# Fitting a minibinder to a helical site on S.MpnORF289P

How do you grip a helical surface where greasy side chains sit among charged ones? A binder has to cover the former without stranding the latter away from water. That is the problem posed by our target, the N-terminus of the putative type I specificity subunit S.MpnORF289P from Mycoplasma pneumoniae.

Here is the target: MQIKTYKIKDICDIKRGRVISKLYIKNNPGEFPVYSSATVNNGEIGRIKDCDLKGEYVTWTTDGAQAGSVFYRNGQFNATNVCGILKVNNDEIYPKFLAYALRLKAPKFVNYACPIPKLMQGTLAEIELDFTSKKIQEKIATILDTFTELSAELSAELSAELSAELRERKKQYVFYSDYLLNPKNWK

And here is our 89-residue starting binder: QKKKLSKPEKKLVEIVLAMIIIGIDDPSLDPVEEEVLKLIKSKDKDPKKYRKVFKKYVKAFEGFMKKKKINDPEVKKKLEEAKELLKKN

The two are predicted to dock like this:
Amino acid sequence: MQIKTYKIKDICDIKRGRVISKLYIKNNPGEFPVYSSATVNNGEIGRIKDCDLKGEYVTWTTDGAQAGSVFYRNGQFNATNVCGILKVNNDEIYPKFLAYALRLKAPKFVNYACPIPKLMQGTLAEIELDFTSKKIQEKIATILDTFTELSAELSAELSAELSAELRERKKQYVFYSDYLLNPKNWK
Amino acid sequence: QKKKLSKPEKKLVEIVLAMIIIGIDDPSLDPVEEEVLKLIKSKDKDPKKYRKVFKKYVKAFEGFMKKKKINDPEVKKKLEEAKELLKKN
């Protein structure tokens, strides 16, 4: 198996999103997600009628408590100025494999010396990753997608079951508490 | 029709995926690996189809272990666990 090492700058076009304020998002609702520095809800902070980006990309969070978080994006979306954007420009690189590989390595390069953690474009551009053949990259990405899907199913199942059990126990406590603390029942 | 995999079936999927990772660069496994991955990605969760394809893969993987003289105890353990899960109907 032949392995090649590349820097991100040598296999991607790199840029940042634009300023998109919370007020703009509130006043311009639509169908296209906006990605910023958050990681909850797959990084989506809202949806607007604009569509700045279309296609396959890898994004990373440049600033904040969750700086260095990496996401695969395929579709129509927008990114803020604290969301970095990678467009793969090398035919031997599978974008989803890049997202998985970079997700593992990027956190090691986050700068925690400032009050707000940062993974700046200049630092990310110099990160080195090892790549197998594109066929094997695609195979690895498919395997990792499957593990992610299985894990999400298990988490959802457990959450639903736990919530129902907690709700039932709460009902029982209220009933017994009301009965035992009612002076009419102390005879 | 969407069917939900049982706990033993999910465990078997996890073990088979780990085995695919071990044999990922061996071309002799590619055809059966593609069958497994295609089935896992499909919305058709038919247990009989899963067992048929996974039996085929486990047999091929055992042949791969012999050919490559793989004696790693963890790999052998995964093989035996997969075989045990495939025995249960």

All structures and binding effects are computed, and none has been tested at the bench. Each mutant is compared with the parent sequence, the best design so far. Mutations are always in the binder, and residues numbered above 100 are the target's.

## Leu17→Trp + Ile24→Trp

We begin with Leu17→Trp + Ile24→Trp and its predicted consequence for complex formation: essentially no difference. Even with large rings in helix 1 and the following loop, the binder, like the starting design, has no reliable placement on the target.

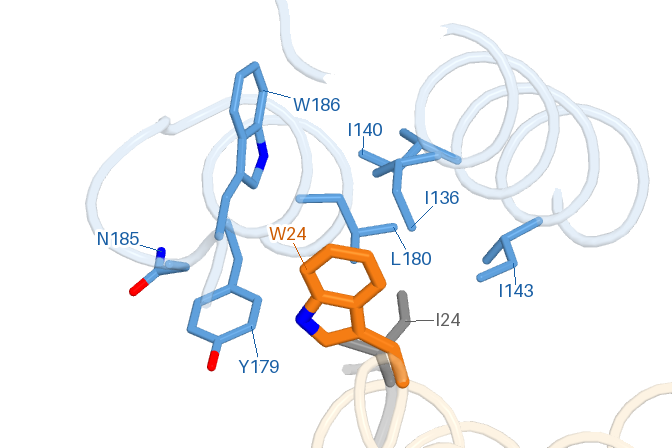
Ile24→Trp near target Ile136 and Leu180, binders overlaid, with the old side chain gray, the new orange and target residues blue. Dashes in these pictures mark polar contacts in a single prediction; the text follows the consensus of the predictions, so the two can differ.

## Lys10→Leu + Lys41→His

Think of Lys10→Leu + Lys41→His as neutral for predicted binding. Helices 1 and 2 each give up a lysine, the docking remains uncertain, and we keep the starting design.

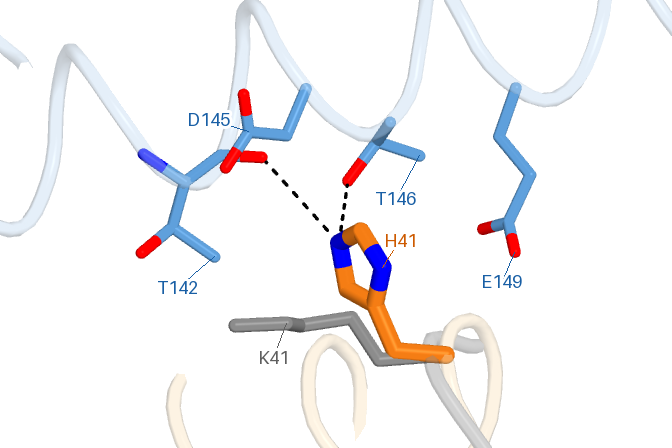
Lys41→His near target Thr142 and Asp145, binders overlaid.

## Leu17→Ile + Leu37→Asn + Lys43→Arg

Built from the parent sequence, Leu17→Ile + Leu37→Asn + Lys43→Arg is predicted to be the weaker binder. Asparagine suits helices less than leucine does and might unsettle helix 2, but we have no trustworthy contacts to explain the result.

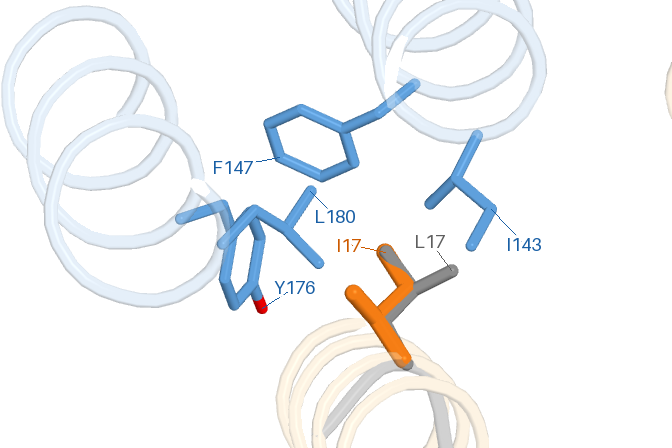
Leu17→Ile near target Ile143 and Phe147, binders overlaid.

## Glu14→Trp + Ala18→Ile

Glu14→Trp + Ala18→Ile is expected to make the binder more potent, and a definite binding arrangement now emerges. From helix 1, Trp14 lies against target Phe147, Leu150 and Arg169 and hydrogen-bonds to Gln172. One turn along, Ile18 meets target Tyr176.

Why might that help? An acid and a tiny side chain give way to a hydrophobic ridge facing aromatic residues. The two mutations share the credit, and both enter the parent sequence.

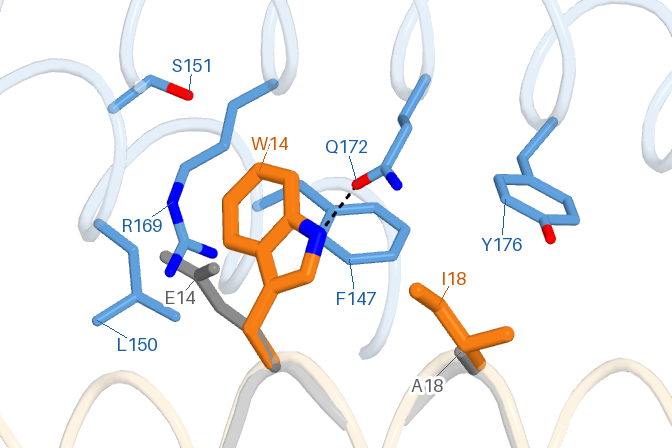
Glu14→Trp + Ala18→Ile near target Phe147, Gln172 and Tyr176, binders overlaid.

## Lys10→Asn + Asp25→Gln

In silico, Lys10→Asn + Asp25→Gln should raise affinity. In helix 1, Lys10 touches target Leu150 and forms a salt bridge with Glu153. The shorter Asn10 keeps Leu150, adds Leu154, and hydrogen-bonds to Glu153, Arg169 and the Leu150 backbone. An amide both donates and accepts hydrogen bonds, which may suit these mixed charges.

In the loop, position 25 leaves target Met1 for Lys187 and a hydrogen bond to the Asn185 backbone. We carry both mutations forward.

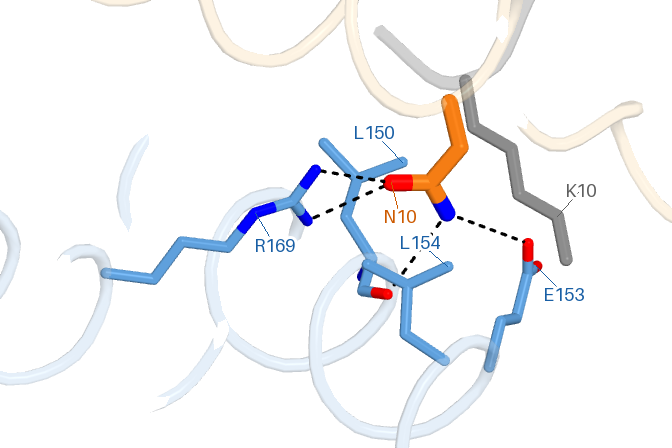
Lys10→Asn near target Leu150, Glu153 and Arg169.

## Asn10→Lys + Glu34→Asp

Introducing Asn10→Lys + Glu34→Asp is predicted to leave binding about the same. Lys10 trades the amide's hydrogen bonds for salt bridges to target Glu153 and Glu157. In helix 2, Asp34 keeps the bridge to target Lys135 and adds Lys139. Gains and losses apparently balance, so the parent sequence stands.

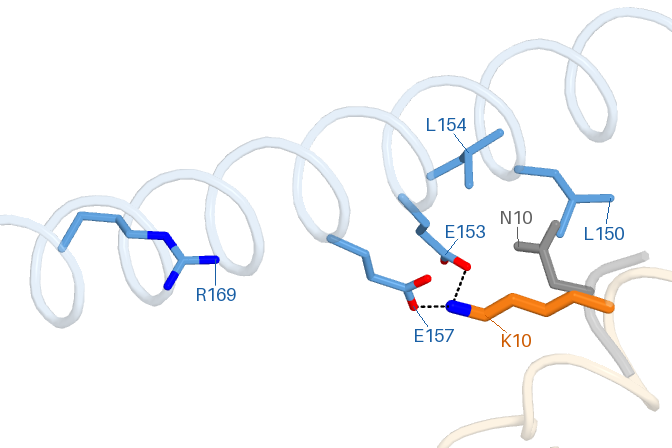
Asn10→Lys near target Glu153 and Glu157.

## Trp14→Asp + Glu33→Asp

Now Trp14→Asp + Glu33→Asp, and its computed effect on complex formation: a large loss. The binder no longer docks convincingly. Replacing the ring that covers target Phe147 and Leu150 with a small acid is the likely cause, although shortening Glu33 in helix 2 may also cost its salt bridge to target Lys139.

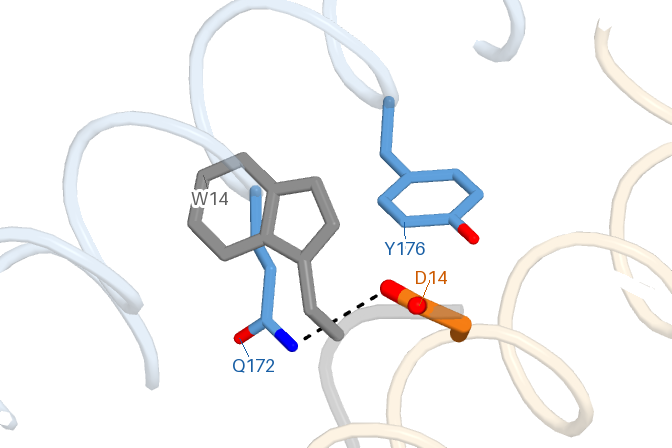
Trp14→Asp near target Gln172 and Tyr176, binders overlaid.

## Asn10→Lys + Glu34→Asp + Ile40→Leu

Think of Asn10→Lys + Glu34→Asp + Ile40→Leu as roughly neutral for modelled binding. Lys10 again swaps hydrogen bonds for salt bridges, and Asp34 holds target Lys135. In helix 2, Leu40 rests on target Thr146, as the similarly sized isoleucine does.

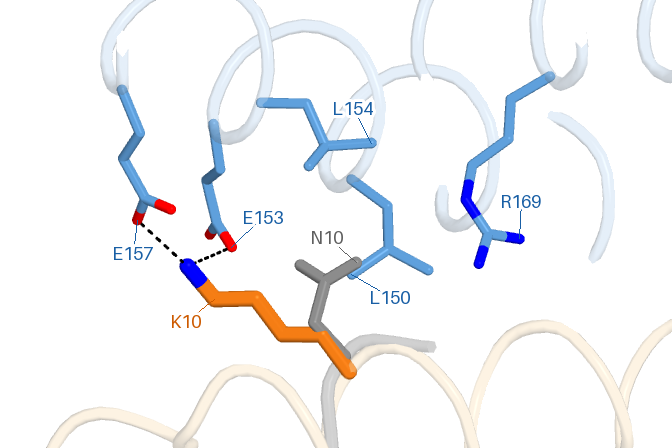
Asn10→Lys beside target Leu150, Glu153 and Glu157.

## Trp14→Tyr + Leu17→Trp

Set against the parent sequence, Trp14→Tyr + Leu17→Trp is predicted to be much the weaker binder. Tyr14 keeps the hydrogen bond to target Gln172 but loses Leu150. Where Leu17 fits against target Ile143, Thr146 and Phe147, Trp17 spreads onto Leu150 and hydrogen-bonds to Thr146 and the Ile143 backbone.

Notice, though, that Asn10 loses its hold on target Leu150 and Leu154. Moving bulk along helix 1 may disturb its seating more than the new bonds can repay.

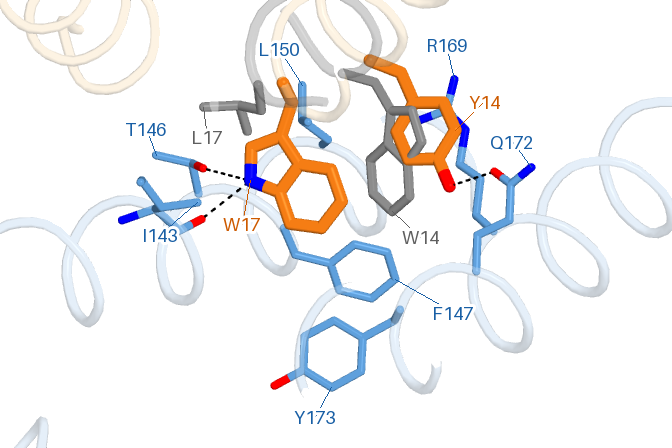
Trp14→Tyr + Leu17→Trp near target Ile143, Phe147 and Leu150.

## Asn10→Lys + Glu34→Asp + Ile40→Phe

Asn10→Lys + Glu34→Asp + Ile40→Phe is expected to render the binder less potent. We have seen the first two mutations tolerated with isoleucine or leucine at position 40, which implicates phenylalanine. All three side chains touch target Thr146, so that contact does not explain it; perhaps the ring fits less comfortably.

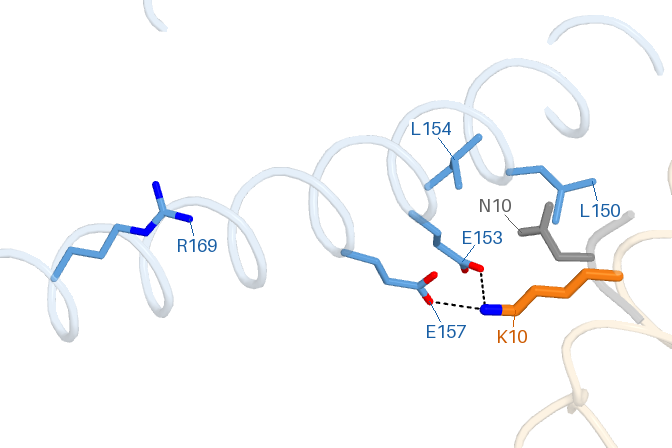
Asn10→Lys near target Leu150 and Glu157.

## Asn10→Lys + Ile18→Ser

In silico, Asn10→Lys + Ile18→Ser should lower affinity sharply. Ile18 covers target Phe147 and Tyr176, whereas small, polar Ser18 only grazes Phe147, and the binder shifts. Since Lys10 makes the same salt bridges in neutral mutants, lost hydrophobic packing at position 18 is the likelier cause.

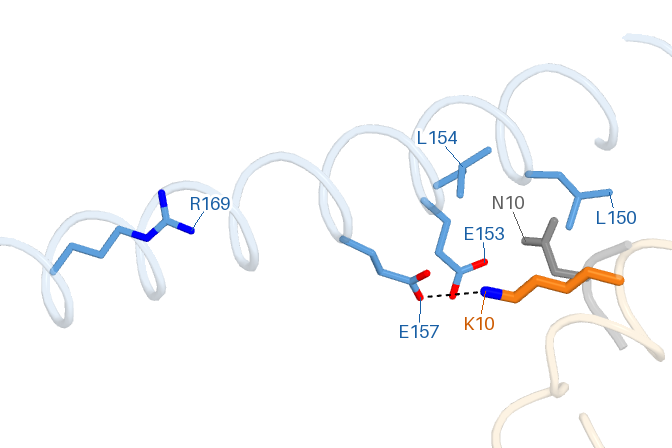
Asn10→Lys beside target Glu153, Leu154 and Glu157.

## Lys11→Arg + Ile24→Leu + Glu34→Asp

Introducing Lys11→Arg + Ile24→Leu + Glu34→Asp is predicted to raise binding slightly. In helix 1, Arg11 gives up lysine's salt bridge to target Glu165. In the loop, Leu24 exchanges packing against target Lys139 for glancing contacts with Ile136, Lys139 and Leu180.

Meanwhile, Asp34 pairs with target Lys139 as well as Lys135, and binder Lys4 and Ser6 gain contacts. We cannot apportion so small a gain, and all three mutations join the parent sequence.

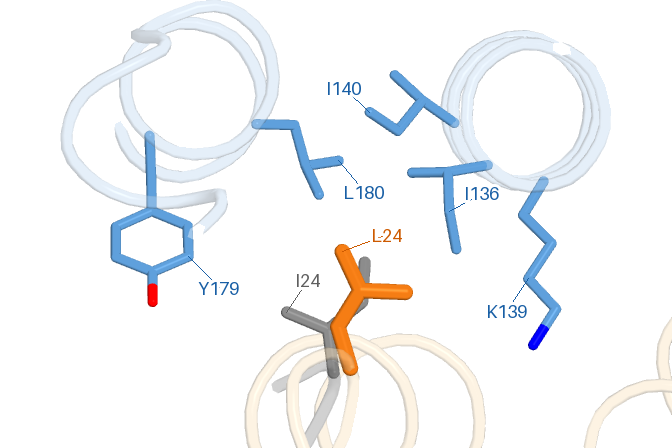
Ile24→Leu near target Ile136, Lys139 and Leu180.

## Gln1→Asn + Asn10→Ile + Gln25→Asp

Here is Gln1→Asn + Asn10→Ile + Gln25→Asp, and its predicted consequence for the complex: a loss. Position 1 has no lasting contact either way. Ile10 touches target Leu150 and Leu154, but its side chain cannot hydrogen-bond. Asp25 forfeits glutamine's bonds to the target backbone at Asn185 and Trp186. Either missing amide could matter.

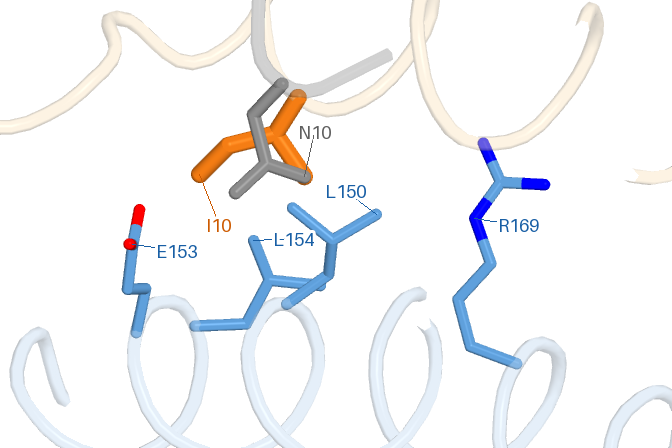
Asn10→Ile near target Leu150 and Leu154.

## Asn10→Lys + Gln25→Gly

Think of Asn10→Lys + Gln25→Gly as a downgrade to predicted binding. Glycine has no side chain, and position 25 lets go of target Asn185, Trp186 and Lys187. With Lys10 making its familiar trade, suspicion falls mainly on the loop.

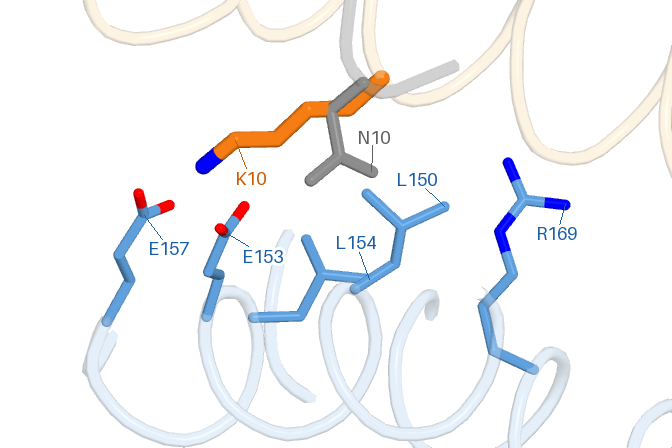
Asn10→Lys near target Glu153, Glu157 and Arg169.

## Asn10→Lys + Ile21→Ala

Built from the parent sequence, Asn10→Lys + Ile21→Ala is modelled as neither clearly stronger nor weaker. That is surprising: Ile21, in helix 1, touches target Ile143, Phe147, Tyr176, Tyr179 and Leu180, while alanine reaches only Leu180. New salt bridges from binder Lys7, Lys10 and Arg11 might compensate, but the contacts offer no firm explanation.

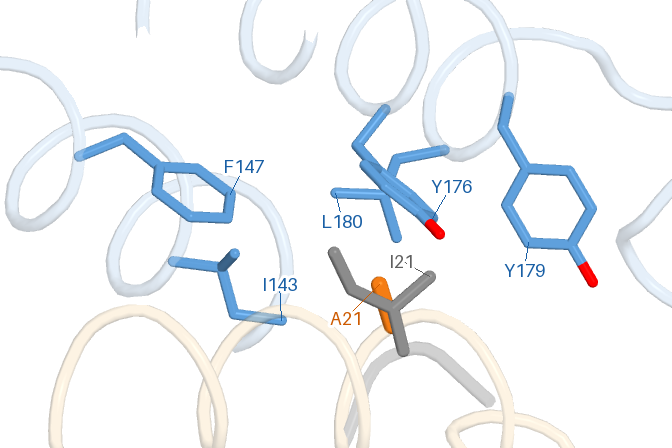
Ile21→Ala near target Phe147, Tyr179 and Leu180.

## Gln1→Asn + Leu17→Trp + Ile21→Val

Gln1→Asn + Leu17→Trp + Ile21→Val is expected to make the binder far less potent. Position 1 stays unengaged, and Val21 loses target Ile143 and Phe147. Trp17 also leaves Phe147, reaching Leu150, Tyr173 and Tyr176.

Given that even alanine can be tolerated at position 21, tryptophan is probably too bulky at 17. Its earlier neutral showing comes in a binder with no defined fit to spoil.

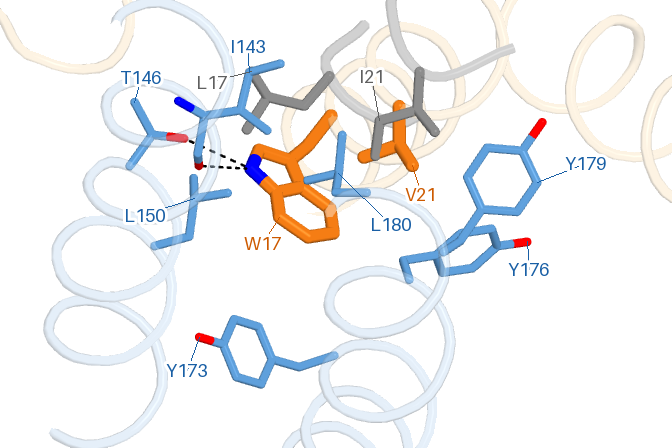
Leu17→Trp + Ile21→Val near target Ile143, Tyr173 and Tyr176.

## Arg11→Lys + Asp34→Glu

In silico, Arg11→Lys + Asp34→Glu should hardly alter affinity. Lys11 recovers the salt bridge to target Glu165, while Glu34 loses the one to Lys139. The exchange looks even, and we keep the parent sequence.

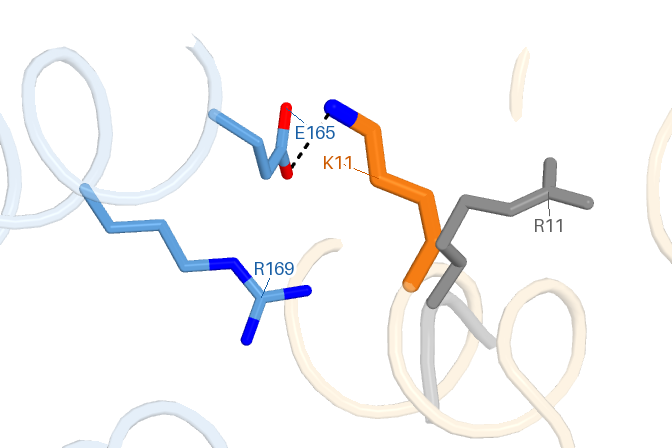
Arg11→Lys near target Glu165 and Arg169.

## Lys7→Ile + Val53→Ala

Introducing Lys7→Ile + Val53→Ala is predicted to raise binding a little. Lys7 has no stable partner, whereas Ile7 settles against target Leu154, plausibly extending the hydrophobic face of helix 1. Position 53, in helix 3, makes no steady contact either way, though it could act through the fold. We keep both mutations.

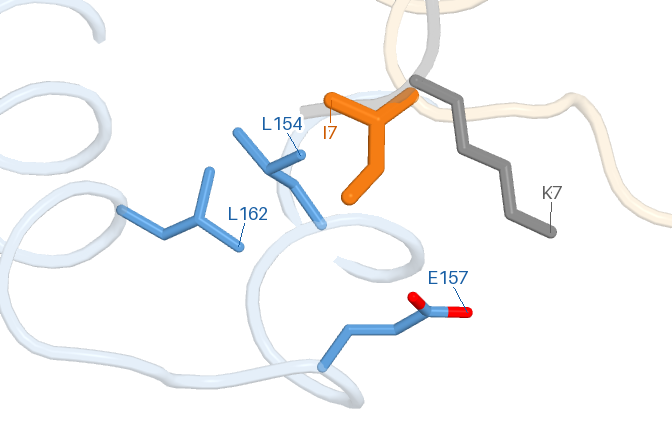
Lys7→Ile near target Leu154 and Leu162.

## Asn10→Lys + Asp30→Glu

Take Asn10→Lys + Asp30→Glu and its computed effect on complex formation: no real difference. In helix 2, position 30 switches its salt bridge from target Lys139 to Lys135. Lys10 pairs with target Glu153 and Glu157, perhaps offsetting its lost hydrogen bonds and reduced packing by binder Ile7 and Leu17. The parent sequence stays.

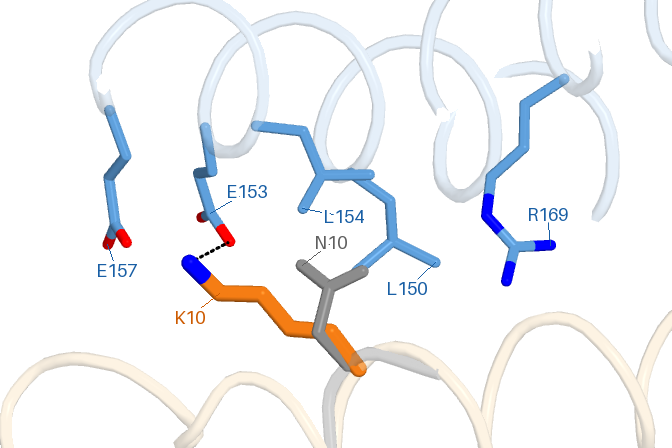
Asn10→Lys beside target Leu150, Glu153 and Arg169.

## What the target asks of a binder

Our best design carries Lys7→Ile + Lys10→Asn + Lys11→Arg + Glu14→Trp + Ala18→Ile + Ile24→Leu + Asp25→Gln + Glu34→Asp + Val53→Ala. Its interface is confidently modelled, and it is predicted to bind far better than the start.

Its sequence is: QKKKLSIPENRLVWIVLIMIIIGLQDPSLDPVEDEVLKLIKSKDKDPKKYRKAFKKYVKAFEGFMKKKKINDPEVKKKLEEAKELLKKN

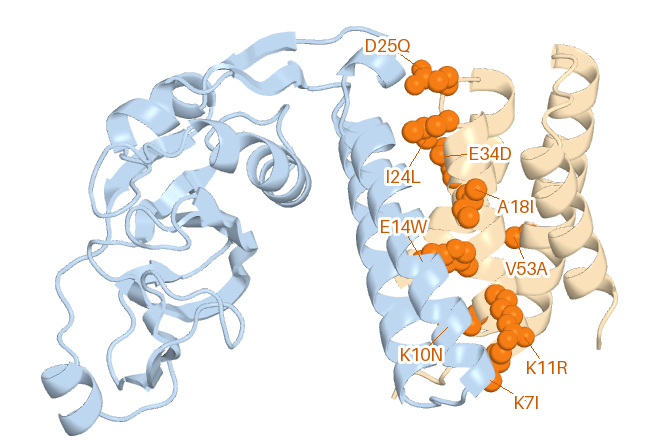
The final complex, target pale blue and binder pale orange, with side chains that differ from the start as orange spheres.

So what should you take away? The predictions favor a hydrophobic stripe on helix 1, with tryptophan at 14, leucine at 17 and isoleucine at 18 gathered around target Phe147. Ile7 and the more forgiving Ile21 extend it.

Around that stripe, they favor hydrogen-bonding amides at 10 and 25, though lysine can serve at 10. Acids at 30, 33 and 34 answer target Lys135 and Lys139, and an aliphatic side chain at 40 suits target Thr146.

With the caution that these mutations come in groups, the predictions argue against small polar residues at 14 or 18, large rings at 17 or 40, and aspartate or glycine at 25.